# Shaping an antibody Fv against a repressor's helical surface

This site on the target, a repressor protein, poses a mixed chemical problem. Charged side chains lie beside aromatic and aliphatic ones, so a binder has to cover the greasy surface without leaving buried charges short of partners.

Target sequence: MCYDYSKLAGRIVEKFGTQYNFAIAMGLSERTISLKMNGKVSWKDTEITKACKLLDLETNFIHLYFFKEKVHVCEQR

Starting Fv: VH: EVQLQQSGAELVKPGASVKLSCTASGFTFTYGFMHWVKQRPEQGLEWIGRIDPATGNTKYDPKFQGKATITADTSSNAAYLQLSSLTSEDTAVYFCARMSGYLEYWGQGTLVTVSS VL: DIVLTQSPASLAVSLGQRATISCRASESLSIIPFDDLHWYQQKPGQPPKLLIYRVSNLASGIPTRFSGSGSRTDFTLTINPVEADDVATYYCQQSLGPYRAFGGGTKLEIK

The predicted pose of the binder on its target:
Amino acid sequence: MCYDYSKLAGRIVEKFGTQYNFAIAMGLSERTISLKMNGKVSWKDTEITKACKLLDLETNFIHLYFFKEKVHVCEQR
Amino acid sequence: EVQLQQSGAELVKPGASVKLSCTASGFTFTYGFMHWVKQRPEQGLEWIGRIDPATGNTKYDPKFQGKATITADTSSNAAYLQLSSLTSEDTAVYFCARMSGYLEYWGQGTLVTVSS
Amino acid sequence: DIVLTQSPASLAVSLGQRATISCRASESLSIIPFDDLHWYQQKPGQPPKLLIYRVSNLASGIPTRFSGSGSRTDFTLTINPVEADDVATYYCQQSLGPYRAFGGGTKLEIK
């Protein structure tokens, strides 16, 4: 499954300025965050929960940030 | 260039409603929150509430529940503050702001005067 | 509902001297490793201007004579040396979670 993280990335910049600062807040390496944002490593449910708290996201809207499909890029969905 | 342009001053009667606007440019409107802040003459800053333009989700300070309604229109990159049942206590300057704790932009403020 | 208490409500300081403004939060503002406490300057007829974010980080274009310190519930803004351009009202502000709160403000004057 291929996801579009553009809204998540935008929110990270607005709240933390950089992925590096967000990674520190998450307790993860910047490389791990980069791999997740590029779709190379999946998000764990505990990581999504923590990210929502850090980014002030309501849980009923997490699908817009973590589960928005890249329909035009993912030919074999 | 980032800009938050607010609508002009309002002179209104007690009991009426008013709708203030704040138009954003120079950044991605849906990536962060739009906030509204009240400042009565010679008084401090009071946070009213905020909206996430991406979802329409709002949060309000309890003091403004029922008084203030915040909306946003992503096609015009505008946030709005509607104030209802106006009294003399609503006479103030109202600021819109992009308050992220890291990035910070404020509108110039809109004066609302409630006068009989 | 986090309450921020600033002190003093006003102070007068001679040019070249040090001004110290205190902000106390009713709850810890920590999201480890950060504390979500910010300082704003406001001059009459102008919107607030961000001076310091997350306790001690200077906002863009702010001179180094402004500094911030503190943690959890107790925070301090220091202006040293005070210059004539610093006549303003100063506010602390918290951004923990979806809500915001401002301190009551501190008016700085020159003696």

Numbering is sequential along each chain, and binder residues are marked VH or VL. All structures and outcomes here were computed from a model, so they are plausible predictions that remain untested.

At the start, VH D52, K59 and R98 formed salt bridges with target R11, E58 and E14, respectively. CDR-H3 lay against target E14 and G17, while CDR-L1 covered target F16 and I24.

## Trial 1: VH N57L

VH N57L was predicted to strengthen binding and was carried forward. In CDR-H2, both asparagine and leucine rested against target E58 and F61, but leucine probably suited the phenyl ring and the glutamate's methylenes better than a polar amide did. Elsewhere, VL I31 reached target L54, and VL R100 no longer sat near the like charge of target K15.

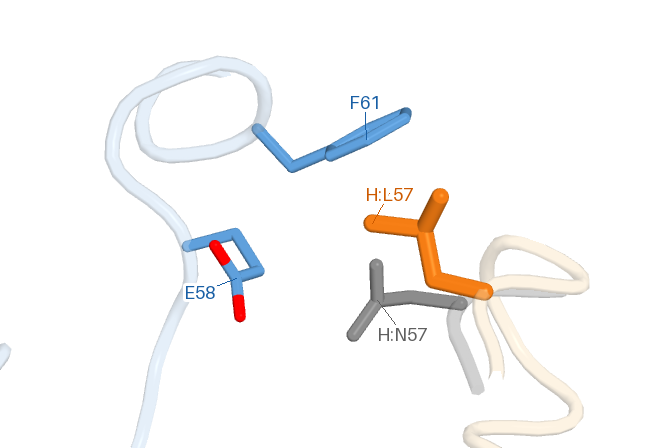
VH N57L beside target E58 and F61, with the old side chain gray, the new one orange and target residues blue. Each close-up shows one of several predicted models, with close polar atoms joined by dashes; some don't hold up in repeat predictions, and the text doesn't count them.

## Trial 2: VH D52G

With VH D52G, predicted binding weakened sharply, and the model could not place the Fv reliably. This CDR-H2 aspartate had formed a salt bridge with target R11. Glycine removed the counter-charge and may also have loosened the loop.

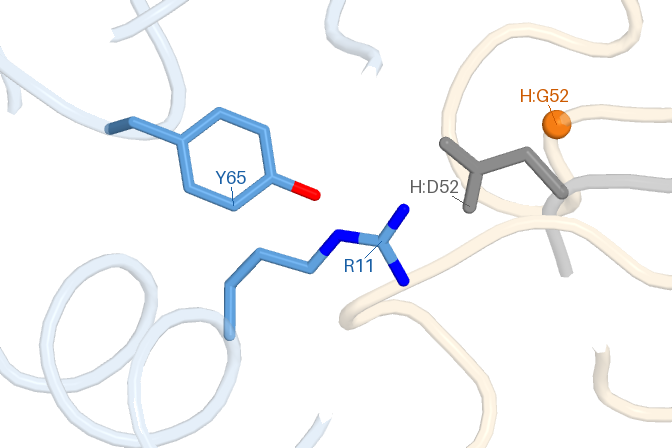
VH D52G with target R11 and Y65.

## Trial 3: VH S100N + VL I31Y + VL F34Y

Together, VH S100N + VL I31Y + VL F34Y were predicted to weaken binding. In CDR-H3, the asparagine hydrogen-bonded to target R11 as well as serine's partner, E14. In CDR-L1, Y31 added target K50 to its contacts, while Y34 lost target L54. The salt bridge from VH D52 to target R11 disappeared, perhaps outweighing a new one from VL R100 to target D56.

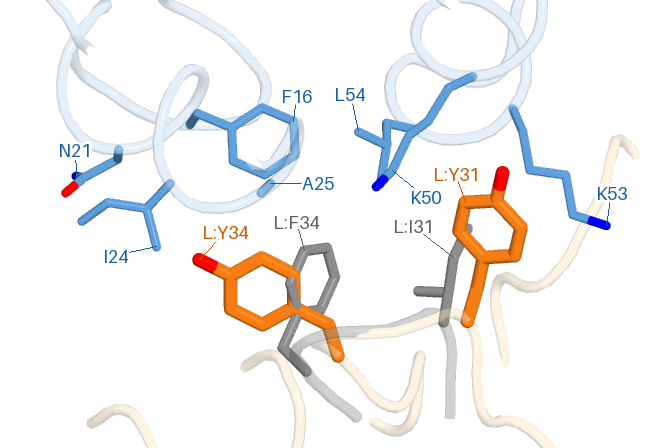
VL F34Y + I31Y near target F16, A25, K50, K53 and L54.

## Trial 4: VH S100D + VH L103G + VL R100K

Predicted binding was far weaker with VH S100D + VH L103G + VL R100K, and no dependable pose emerged. Both VH residues had packed against and hydrogen-bonded to target E14, whereas VL R100 only grazed target D56. An aspartate beside that glutamate plausibly caused repulsion, and glycine removed packing surface, but their effects could not be separated.

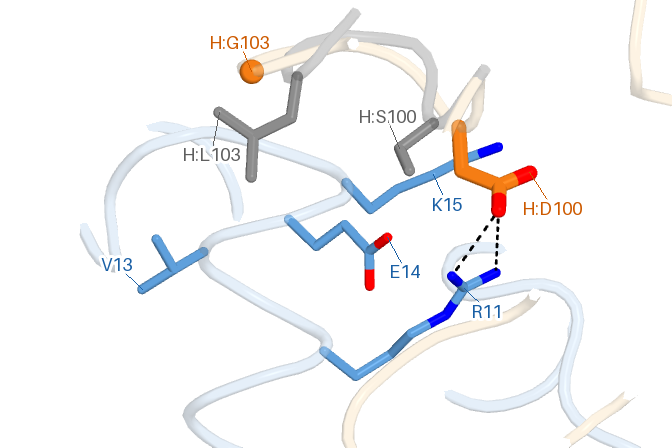
VH S100D + L103G around target R11, V13, E14 and K15.

## Trial 5: VH G101Q + VH Y102T + VL P98K

The combination VH G101Q + VH Y102T + VL P98K greatly weakened predicted binding and left the docking uncertain. The CDR-H3 tyrosine had covered target K15, F16 and G17, a span too broad for threonine. The glycine and proline had made only marginal contacts, though replacing either could have reshaped its loop.

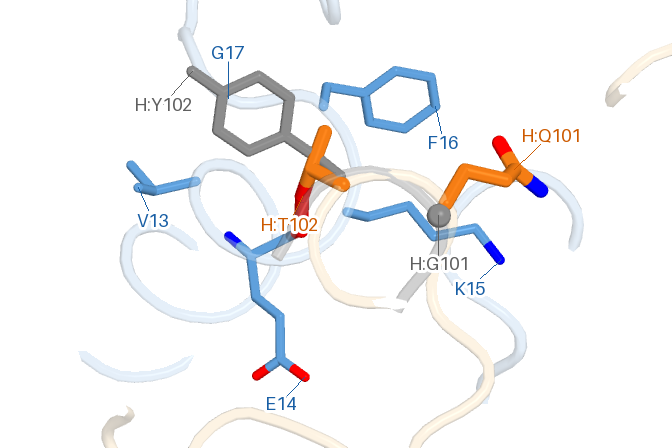
VH Y102T + G101Q along target V13 to G17.

## Trial 6: VL R100Y

VL R100Y left predicted binding essentially unchanged and was not kept. The CDR-L3 arginine had only brushed target D56, and tyrosine found no lasting partner. VL I31 slipped off target L54 at little apparent cost.

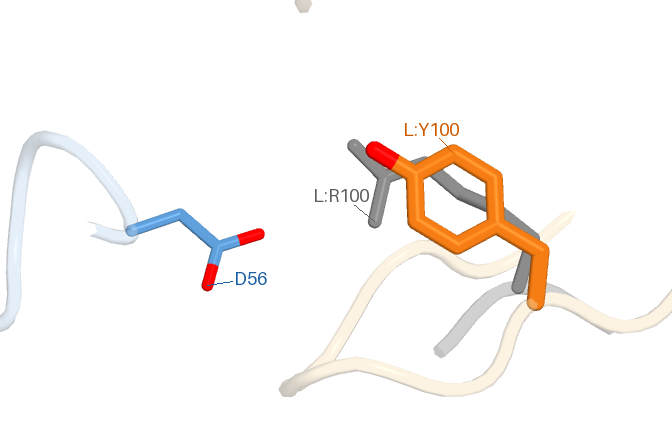
VL R100Y near target D56.

## Trial 7: VH S100N + VL P33S + VL P98G

A large loss of binding was predicted for VH S100N + VL P33S + VL P98G, with no trustworthy pose. The serine had hydrogen-bonded to target E14, VL P33 had rested on target A25, and VL P98 had skimmed target D56. Removing both prolines may have made CDR-L1 and CDR-L3 too flexible, though no replacement was isolated.

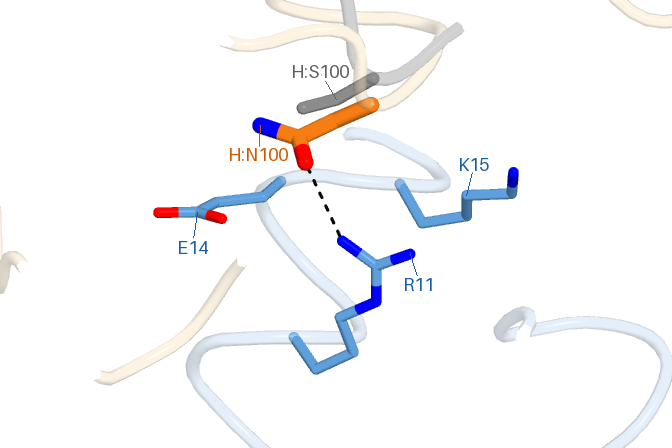
VH S100N beside target R11, E14 and K15.

## Trial 8: VH Y102W + VL I31V + VL P33L

The model predicted weaker binding for VH Y102W + VL I31V + VL P33L. Tryptophan still covered target K15 to G17 and hydrogen-bonded to the E14 backbone, but VH S100 and L103 lost their own hydrogen bonds to that residue. The larger ring may have displaced CDR-H3. Both new VL side chains also made only glancing contact, where their predecessors had packed against target K53, L54 and A25.

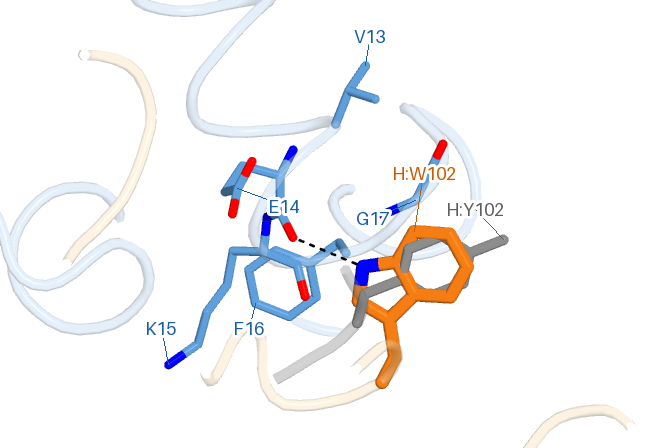
VH Y102W against target V13 to G17.

## Trial 9: VH G32R + VH T55M + VH L57R

VH G32R + VH T55M + VH L57R were predicted to weaken binding severely, and the Fv found no convincing placement. The CDR-H1 glycine had sat at the edge of target R11 and E14, where arginine could bring crowding and repulsion from R11. The other replacements altered residues lying on target F61, so the cause remained ambiguous.

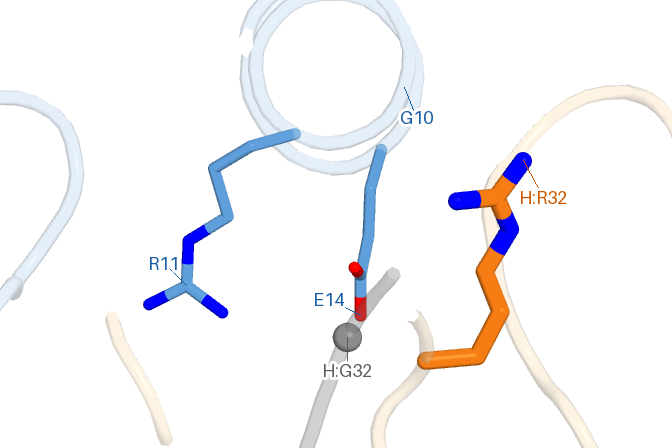
VH G32R near target G10, R11 and E14.

## Trial 10: VH A54L

Stronger binding was predicted for VH A54L, which joined VH N57L in the best design so far. Alanine in CDR-H2 had scarcely reached target Y65, whereas leucine packed against target K7, L64 and Y65. It probably filled spare room bounded by a ring, another leucine and the lysine's hydrocarbon stem.

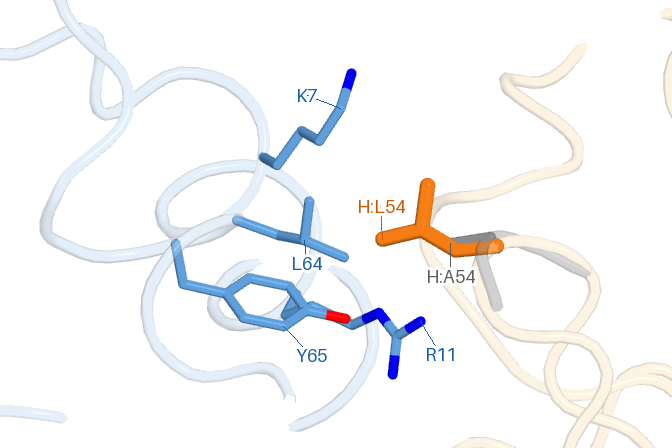
VH A54L among target K7, R11, L64 and Y65.

## Trial 11: VH S100N + VL I31L + VL V55A

VH S100N + VL I31L + VL V55A strengthened predicted binding, and all were carried forward. Asparagine preserved serine's hydrogen bond and packing with target E14. VL L31 settled onto target L54, which isoleucine had only grazed in the preceding design, while position 55 in CDR-L2 stayed out of contact.

VH K59 gained a salt bridge to target E58, and VH Y102 a backbone hydrogen bond to target E14, although VL P33 left target A25. The benefit belonged to the set, since VH S100N had also appeared in unfavorable combinations.

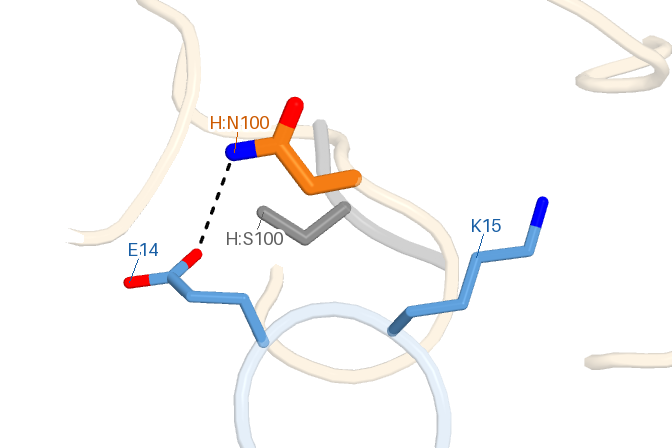
VH S100N beside target E14 and K15.

## Trial 12: VL R100Y

On this updated background, VL R100Y was predicted to weaken binding. Arginine had no persistent contact, and tyrosine merely brushed target D56, so local contacts did not explain the difference from trial 6. The effect may have been indirect: VH T30 lost its backbone hydrogen bond to target R11, and VL F34 left target N21, though other VL contacts formed.

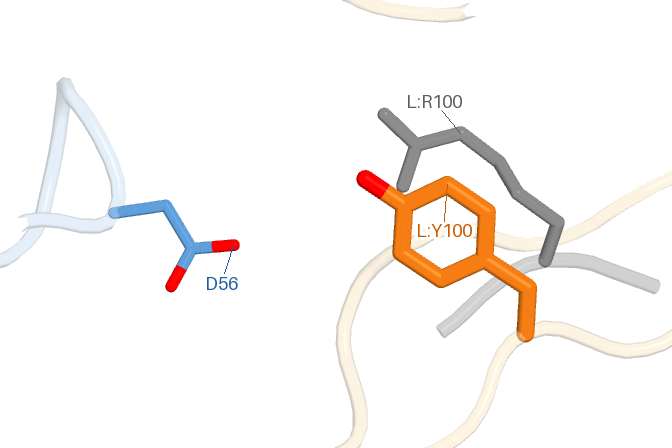
VL R100Y and target D56.

## Trial 13: VH L57G

Predicted binding fell steeply with VH L57G. Glycine gave up leucine's packing on target F61 and hardly reached E58. The salt bridge from VH K59 to target E58 went too, as did backbone hydrogen bonds from VH T30 and Y102. Asparagine and leucine had both covered this patch, suggesting that it needed side-chain bulk.

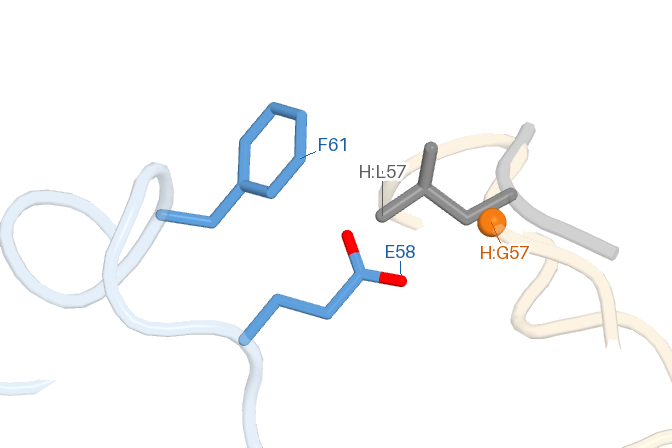
VH L57G facing target E58 and F61.

## Trial 14: VL I32V

VL I32V made no appreciable difference to predicted binding and was not adopted. Isoleucine had skimmed target A25, and valine skimmed I24 and A25. This CDR-L1 position apparently buried too little for a methylene group to matter.

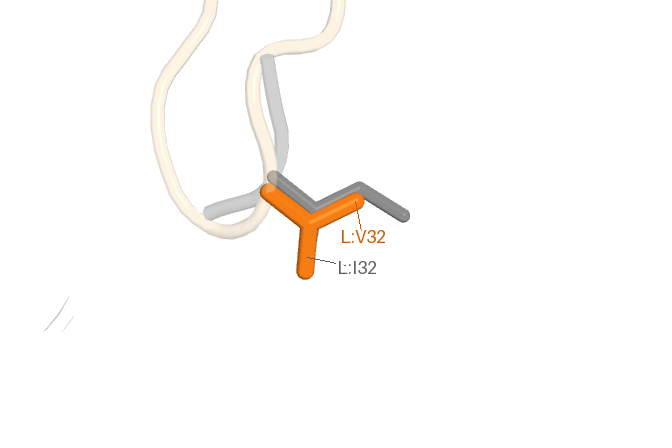
VL I32V, with no target residue close enough to be drawn.

## Trial 15: VH L57G + VH N100G + VL Y99P

For VH L57G + VH N100G + VL Y99P, predicted binding was much weaker and the pose unresolved. The glycines removed side chains that had engaged target E58, F61 and E14. VL Y99 had no stable contact, but proline could have distorted CDR-L3. VH L57G was already costly alone, leaving the others' shares unclear.

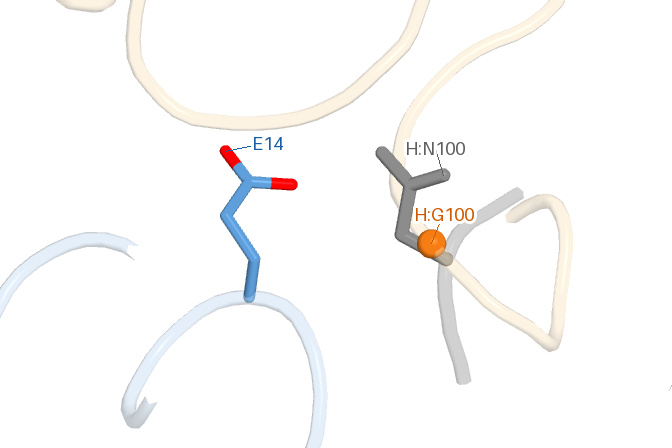
VH N100G near target E14, with the variant laid onto the earlier design's pose.

## Trial 16: VH L57G + VL I32V + VL R100Y

VH L57G + VL I32V + VL R100Y were also predicted to weaken binding greatly. Packing on target F61 at VH position 57 was again lost, along with the salt bridge from VH K59 to target E58. The VL positions had little or no contact before or after. Given the single replacements, the glycine was probably the main cause.

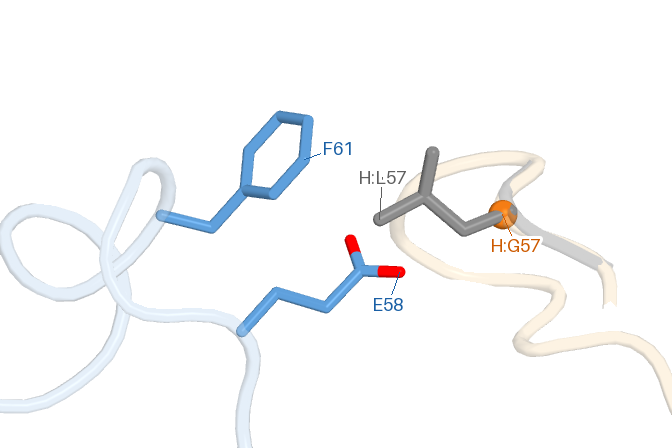
VH L57G with target E58 and F61.

## Trial 17: VH N100G

Alone, VH N100G caused a large drop in predicted binding, with no reliable docking. Serine and asparagine had each packed against target E14 and hydrogen-bonded to it. Glycine offered no side-chain donor and probably made CDR-H3 more mobile.

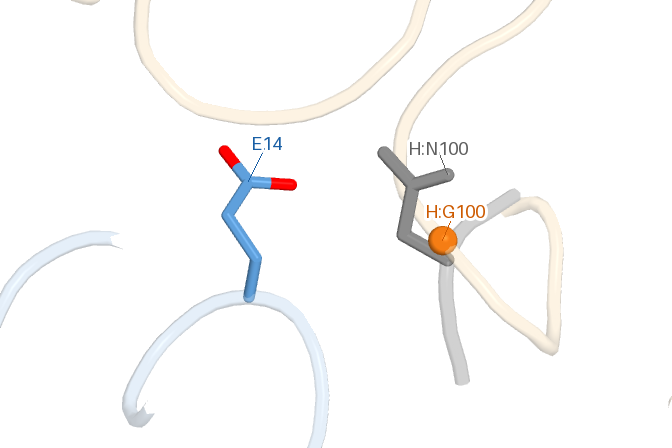
VH N100G and target E14, with the variant superimposed on the earlier design's pose.

## Trial 18: VH Y102T

The prediction for VH Y102T was far weaker binding. Threonine hydrogen-bonded to the backbone of target E14 but lost tyrosine's packing across K15, F16 and G17 and its backbone bond to K15. VH L103 lost its backbone bond to target E14, and VH L54 left target K7. The broad ring seemed to help seat the whole loop.

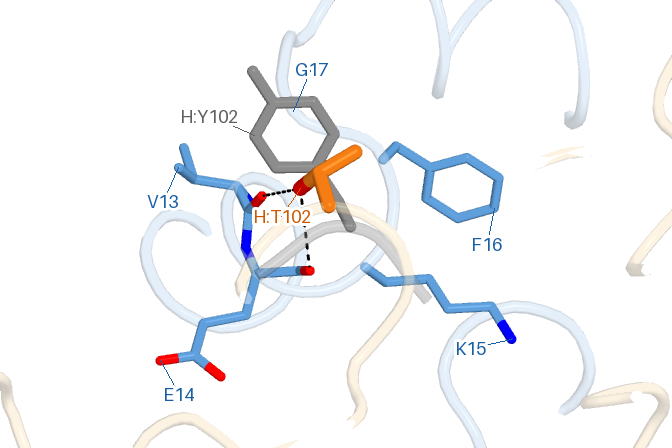
VH Y102T along target V13 to G17.

## The resulting design

The best design overall came from trial 11 and carried VH A54L + N57L + S100N and VL I31L + V55A. It was predicted to bind far more strongly than the starting Fv, with moderate confidence in the modelled interface.

Final Fv: VH: EVQLQQSGAELVKPGASVKLSCTASGFTFTYGFMHWVKQRPEQGLEWIGRIDPLTGLTKYDPKFQGKATITADTSSNAAYLQLSSLTSEDTAVYFCARMNGYLEYWGQGTLVTVSS VL: DIVLTQSPASLAVSLGQRATISCRASESLSLIPFDDLHWYQQKPGQPPKLLIYRASNLASGIPTRFSGSGSRTDFTLTINPVEADDVATYYCQQSLGPYRAFGGGTKLEIK

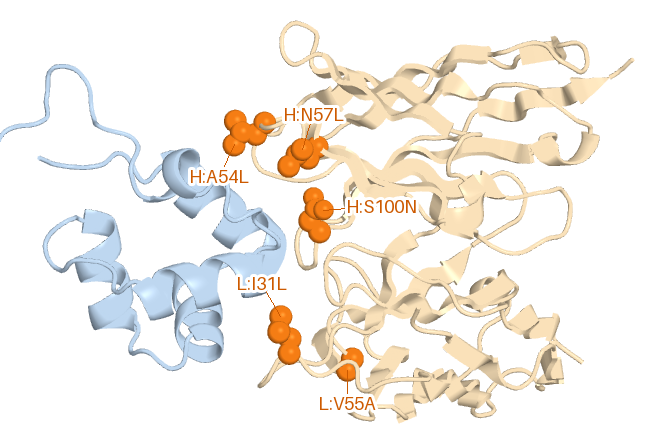
The final complex, with the target pale blue, the binder pale orange and side chains that differ from the start as orange spheres.

## What this target wants

The predictions favored an interface carried mainly by VH, with nonpolar packing around a polar core. In CDR-H2, they favored leucine at 54 against target K7, L64 and Y65, leucine at 57 against target E58 and F61, and aspartate at 52 opposite target R11.

In CDR-H3, they favored a small, neutral hydrogen-bonding side chain at 100 for target E14, and tyrosine at 102 across target K15 to G17. VL L31, P33 and F34 supplied nonpolar cover nearby, and VH R50, K59 and R98 and VL D36 paired with target charges, though none was tested alone.

The clearest things to avoid were glycine at VH 52, 57 or 100 and threonine at VH 102. Like charges beside target R11 or E14 and the loss of VL loop prolines also looked risky, but only combinations supported that inference. The replacements tried at the peripheral VL positions 32 and 100 brought no predicted gain.